# Designing a minibinder for an Empedobacter lipocalin-like protein

The target is a lipocalin-like domain-containing protein from Empedobacter.

Target sequence: MVLGSFVVTNAQTESETLNWLQENKPTLDHVNCQAYNLYGDYFEITDDYVKLYNDEKQYCKIYWKDVTKVTTEDNFFYLISNKKVDDKNVQLKMLITNTPARESFVNALRHMVDLKTTIAKSKLF

Starting binder: QSEAEYRRRFRAFVRRKRKEYRRKLKREKKKAKSKKAREEIRRELFNQFWREIERFYRELQQQQQQ

Predicted complex (target, then binder):
Amino acid sequence: MVLGSFVVTNAQTESETLNWLQENKPTLDHVNCQAYNLYGDYFEITDDYVKLYNDEKQYCKIYWKDVTKVTTEDNFFYLISNKKVDDKNVQLKMLITNTPARESFVNALRHMVDLKTTIAKSKLF
Amino acid sequence: QSEAEYRRRFRAFVRRKRKEYRRKLKREKKKAKSKKAREEIRRELFNQFWREIERFYRELQQQQQQ
């Protein structure tokens, strides 16, 4: 059961956004990281990073502060980092087939990235 | 017919293909004679697995959208 839509406002906190993402992980139909040739059995979302991993000690960890953008293509969406393997950006390719759930998840990801990068930028001053 | 049924069919297909991929990878890695050969096998099998997933997803989307 989807817990509800995610509506992006300036009032939503990092904790609220993180909690929503964690509660709505089950709406993901598929996640992979092609840079490491990895599909993951487990997907972990924390206040510092997202991590895709399996029982064979393979993992892909993307820190929020390293994310450059969240993009969409059809029903797929991508969390793209500035880190590279073999000249390819390390990114997660995600799929949610249910359109309202996908839009909410993308919105929550974008909000989390905005919060984490805005905080990082303000500390440079 | 419904979005829920297409999602269930897609998830079932992915679970089945992940099991196939794991078994094939285990089998083919035993034949590899070097670390480089094992890495190439994993890359090739992952790409094959993913192409099958994307193809099936597109077929389901076309059925759902008429």

All structures and binding outcomes here are computational predictions, and none has been measured.

## R42N and F46N

What happens when asparagine replaces both Arg42 and Phe46 in the binder's second helix?

The mutant scores below the parent sequence and is dropped. Phe46 normally lies against target Asn32, Gln34, Asn37, Leu38 and Tyr39, while Arg42 only grazes the surface. The mutant cannot be placed reliably, but lost aromatic packing is a plausible cause.

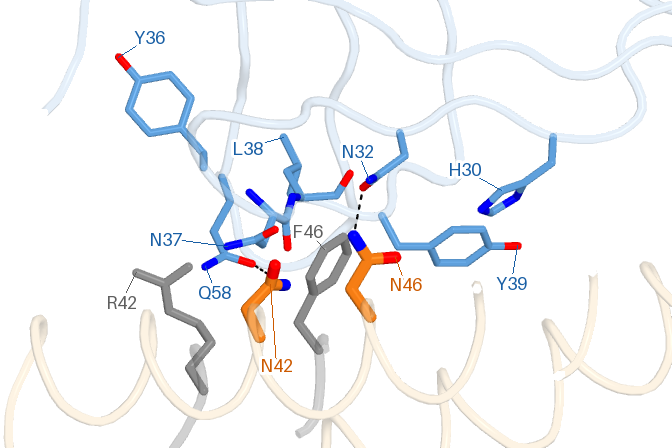
R42N and F46N near target Asn37, Tyr39 and Gln58, with old side chains gray, new ones orange and target residues blue. The close-ups each come from a single predicted structure, whose polar contacts are dashed; the text counts only contacts that most of the models share.

## F10Y

Does adding a hydroxyl to Phe10, in the binder's first helix, matter?

Predicted affinity is about the same, so Phe10 stays. Tyrosine keeps the packing against target Asp29 and Leu95, and also touches and hydrogen-bonds to His30. Other contacts come and go, including a lost hydrogen bond from binder Arg22 to target Tyr39, so the effects may cancel.

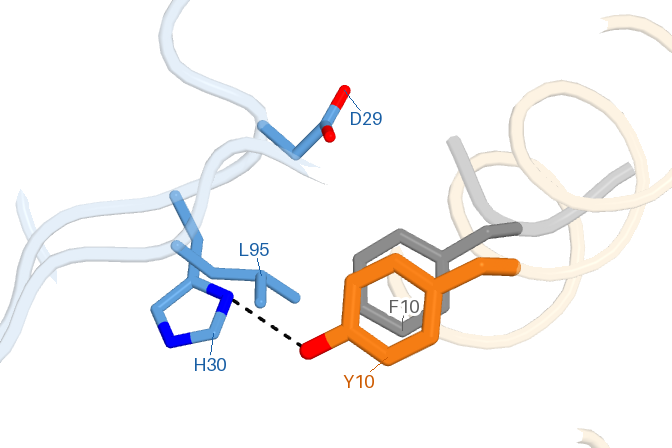
F10Y beside target Asp29, His30 and Leu95.

## Q61L

How does leucine fare in place of Gln61, late in the binder's second helix?

It scores above the parent sequence, and Q61L is carried forward. Both side chains merely brush target Asn75, so the contacts do not explain the gain.

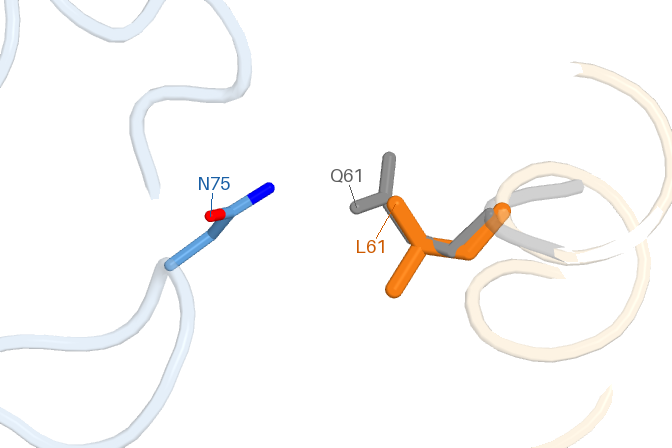
Q61L beside target Asn75.

## R42N

What does the binder's R42N change do alone?

It scores about level with the parent sequence and is not kept. Arg42 rests against target Gln58 in this parent, whereas asparagine only skims Asn37 and Gln58. This tolerance suggests that F46N caused the earlier pair's decline.

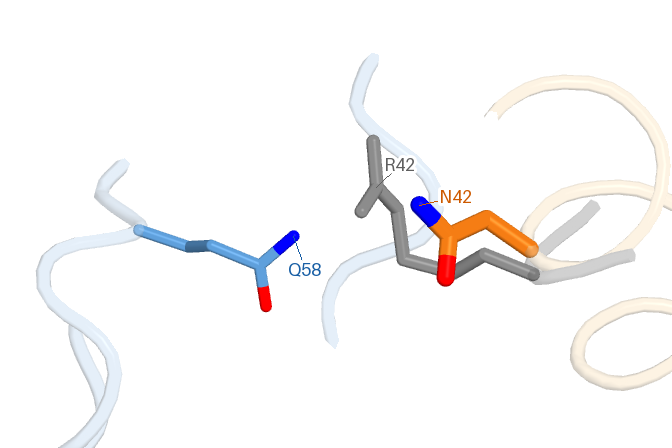
R42N beside target Gln58.

## V14A

What follows from trimming Val14, in the binder's first helix, to alanine?

Predicted affinity is lower, and valine stays. Val14 lightly touches target His30, while alanine makes no lasting contact. Valine may fill useful space, though so faint a contact is an incomplete explanation.

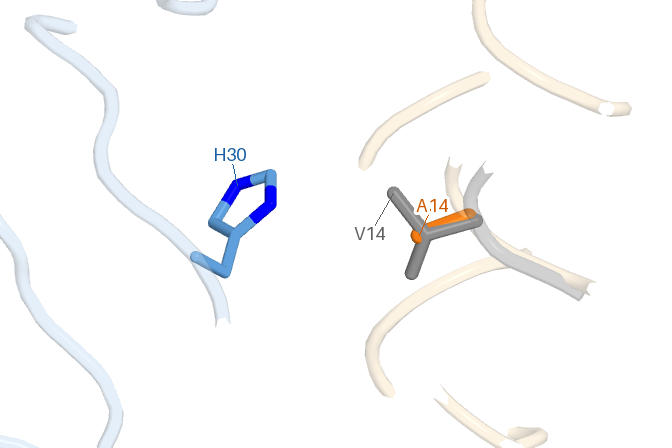
V14A beside target His30.

## R18Y and Y21F

How does the binder's first helix respond to tyrosine at 18 and phenylalanine at 21?

The mutant scores far below the parent sequence and is discarded. Both original residues lean on target Tyr39, and Arg18 forms a salt bridge with target Asp41. The pair removes a charge and the hydroxyl at 21, but without a dependable model of the complex, the cause is unclear.

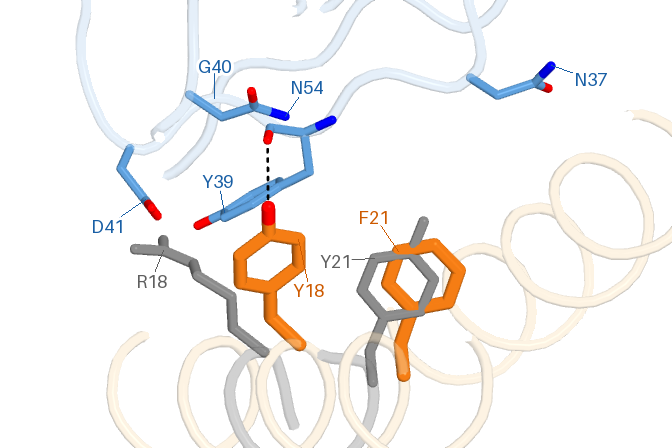
R18Y and Y21F near target Asn37, Tyr39 and Asp41.

## R18F and R22N

What if binder Arg18 becomes phenylalanine and Arg22, a turn along, becomes asparagine?

Predicted affinity is far lower, so both arginines remain. Each pairs with target Asp41, and Arg22 also hydrogen-bonds to target Tyr39. The mutant has no convincing bound arrangement, perhaps because that acidic residue loses both positive partners.

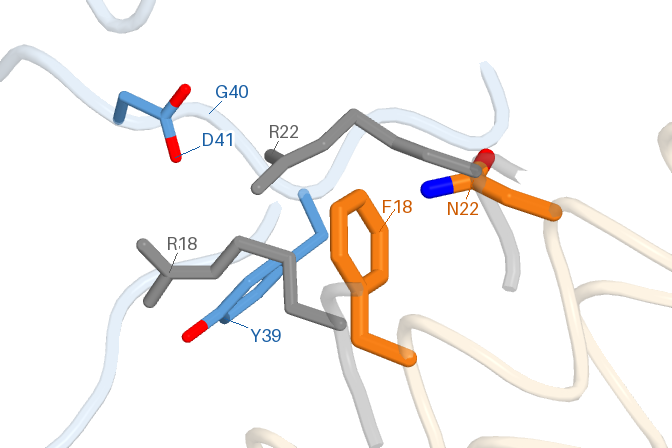
R18F and R22N near target Tyr39, Gly40 and Asp41.

## R7K and L61F

What comes of lysine at 7 and phenylalanine at 61, one in each binder helix?

The pair scores far below the parent sequence and is rejected. Arg7 forms a salt bridge with target Asp29 and a hydrogen bond to the backbone of target Pro26. Lysine keeps the charge but may not reach both partners as arginine's branched tip does. The bulkier Phe61 could also contribute, and the mutant's placement is uncertain.

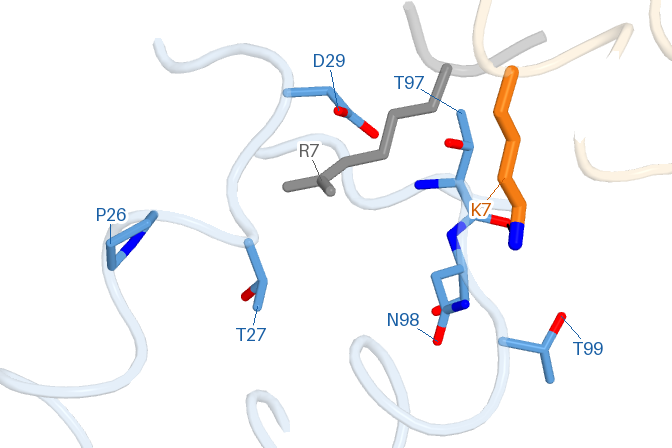
R7K near target Pro26, Thr27 and Asp29.

## R22D

What does reversing the charge at binder position 22 do?

Predicted affinity is essentially unchanged, and Arg22 is retained. Aspartate gives up the links to target Tyr39 and Asp41, while binder Phe46 and Trp50 gain backbone hydrogen bonds to that tyrosine. The Arg22 salt bridge appears dispensable here.

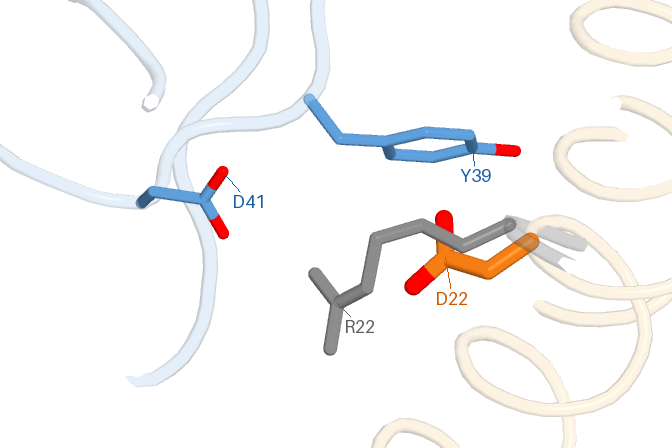
R22D near target Tyr39 and Asp41.

## Y21P

How does proline do in place of binder Tyr21?

It scores far below the parent sequence and is set aside. The ring that lay against target Tyr39 is gone, and no reliable complex emerges. Proline also lacks the backbone hydrogen that a helix uses for bonding, so it may distort the first helix.

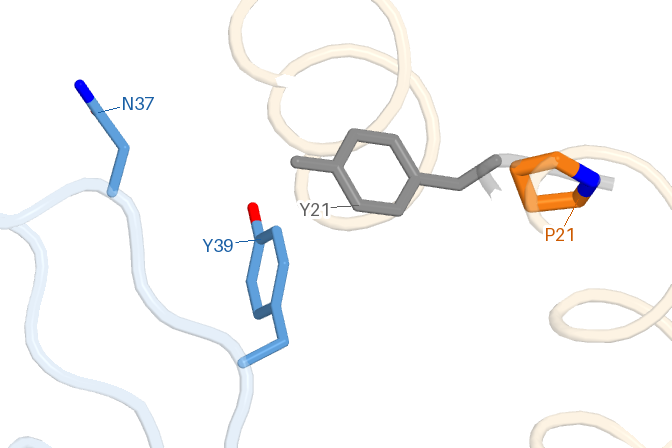
Y21P near target Asn37 and Tyr39.

## F46Y

What is the effect of adding a hydroxyl to binder Phe46?

Predicted affinity is lower, so phenylalanine stays. Its ring nestles among target Asn32, Gln34 and Asn37 through Tyr39, whereas the tyrosine mutant cannot be positioned with confidence. The site may lack room or a bonding partner for the hydroxyl.

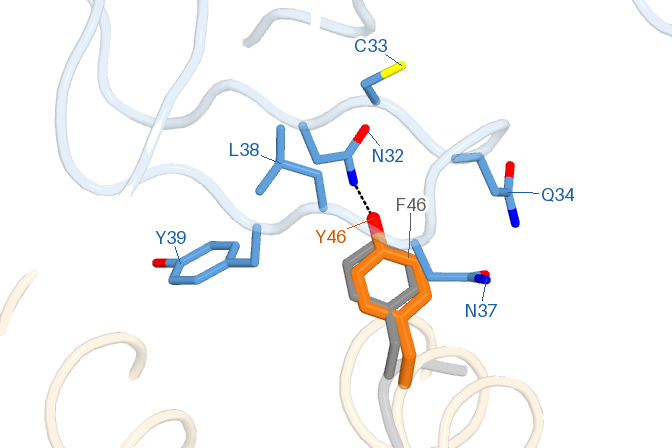
F46Y among target Asn32, Gln34, Asn37, Leu38 and Tyr39.

## R7N and R22M

What if binder Arg7 becomes asparagine and Arg22 becomes methionine?

This mutant scores far below the parent sequence and is dropped. Neutral side chains cannot keep the salt bridges to target Asp29 and Asp41, and the bound geometry is unresolved. Since R22D is tolerated, losing Arg7 is the likelier cause.

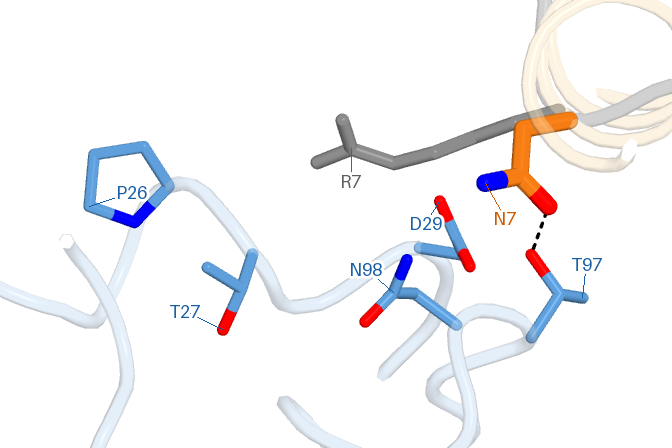
R7N near target Pro26, Thr27 and Asp29.

## R11Q and L61T

How does the binder fare with glutamine at 11 in its first helix and threonine at 61 in its second?

Predicted affinity is far lower, and neither change is kept. Arg11 pairs with target Asp29 and hydrogen-bonds to the backbone of target Pro26 and Leu28. Shorter, uncharged glutamine probably cannot sustain that network, though threonine may also weaken its helix. No trustworthy structure is available to distinguish these explanations.

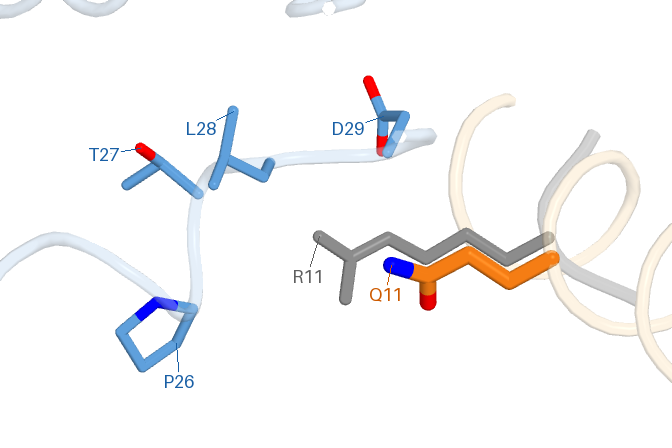
R11Q near target Pro26, Leu28 and Asp29.

## F49G and R58Q

What happens when the binder's second helix trades Phe49 for glycine and Arg58 for glutamine?

The mutant scores far above the parent sequence, and both changes are carried forward. Position 49 now only grazes target Tyr39, and position 58 loses a faint contact with target Asp74. Binder Tyr57 also stops packing against target Asn75.

However, binder Arg18 gains hydrogen bonds to target His30 and the Val31 backbone, and binder Tyr21 gains one to the target's Asn37 backbone. Removing the ring may let the first helix settle closer, although neither change is tested alone.

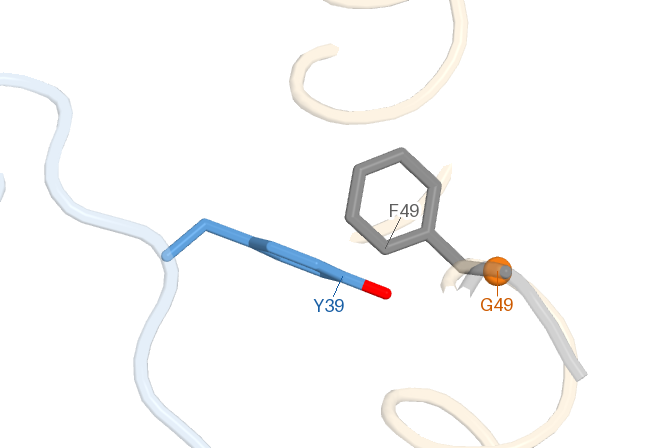
F49G beside target Tyr39.

## R42P and F46N

What do proline at 42 and asparagine at 46 do to this binder?

Predicted affinity is far lower, so the parent sequence stands. There, Arg42 rests on target Asn37 and Phe46 covers the patch around it. The mutant has no well-defined placement, plausibly because it loses that ring while proline disturbs the second helix.

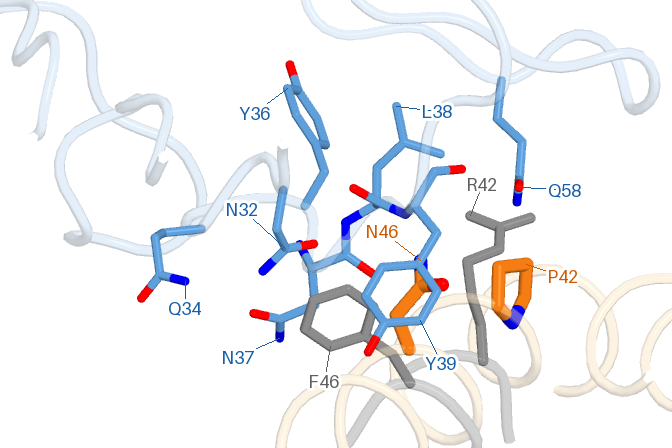
R42P and F46N near target Asn32, Asn37 and Tyr39.

## R18Y and K19A

How does tyrosine at binder position 18 fare when paired with alanine at 19?

The mutant scores above the parent sequence, and both changes are kept. Tyr18 preserves arginine's hydrogen bonds to target His30 and the Val31 backbone, and extends its packing from target Tyr39 to His30, Gly40 and Asp41. Position 19 has no persistent contact either way, so the ring is the likelier contributor. The earlier R18Y mutant carried Y21F and still had Phe49, and either difference might explain the contrast.

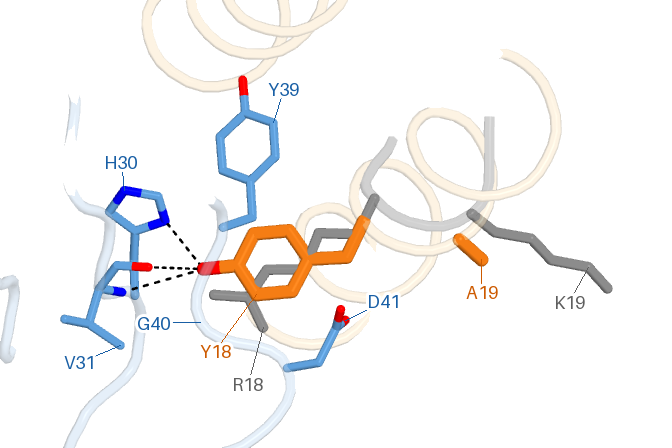
R18Y and K19A near target His30, Val31, Tyr39 and Asp41.

## V14N and Y21H

What results from asparagine at 14 and histidine at 21 in the binder's first helix?

Predicted affinity is lower, and the pair is not adopted. Asn14 adds a hydrogen bond to the target's Asp29 backbone, and His21 keeps tyrosine's contacts with target Asn37 and Tyr39. However, binder Tyr18 loses its bond to target Val31, and binder Arg42 its packing against target Asn37. These losses may outweigh the new bond.

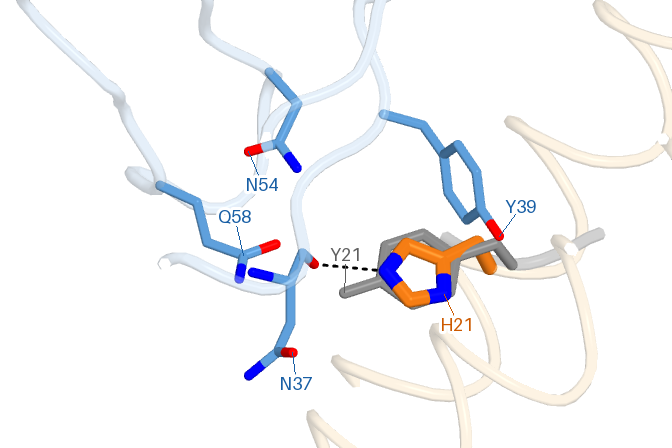
Y21H near target Asn37 and Tyr39.

## What this target wants from a binder

The best design carries R18Y, K19A, F49G, R58Q and Q61L. It scores far above the starting binder, and its interface is predicted with confidence.

Final binder: QSEAEYRRRFRAFVRRKYAEYRRKLKREKKKAKSKKAREEIRRELFNQGWREIERFYQELLQQQQQ

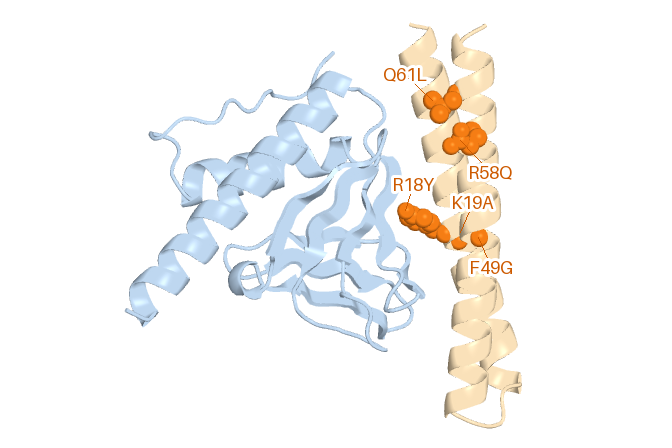
The final complex, with the target pale blue, the binder pale orange and side chains that differ from the start as orange spheres.

The predictions favor arginines at binder positions 7 and 11, facing target Asp29, although each is changed only alongside another residue. Around target Tyr39 they favor aromatic rings: binder Phe46 for packing, and Tyr18 and Tyr21 for packing plus hydrogen bonds to the target backbone. Glycine at 49, introduced with Gln58, may give this cluster room. Valine at 14 and leucine at 61 are preferred despite little direct contact.

Binder Phe10, Trp50 and Tyr57 extend the aromatic surface over target His30, Phe76 and Leu95. Position 10 also accepts tyrosine, while 50 and 57 are untested. Position 22 tolerates aspartate, and 42 tolerates asparagine.

The predictions argue against prolines within the helices, polar replacements for Phe46 and removing the arginines that face target Asp29. An added hydrogen bond does not by itself ensure higher predicted affinity, since contacts elsewhere can shift with it.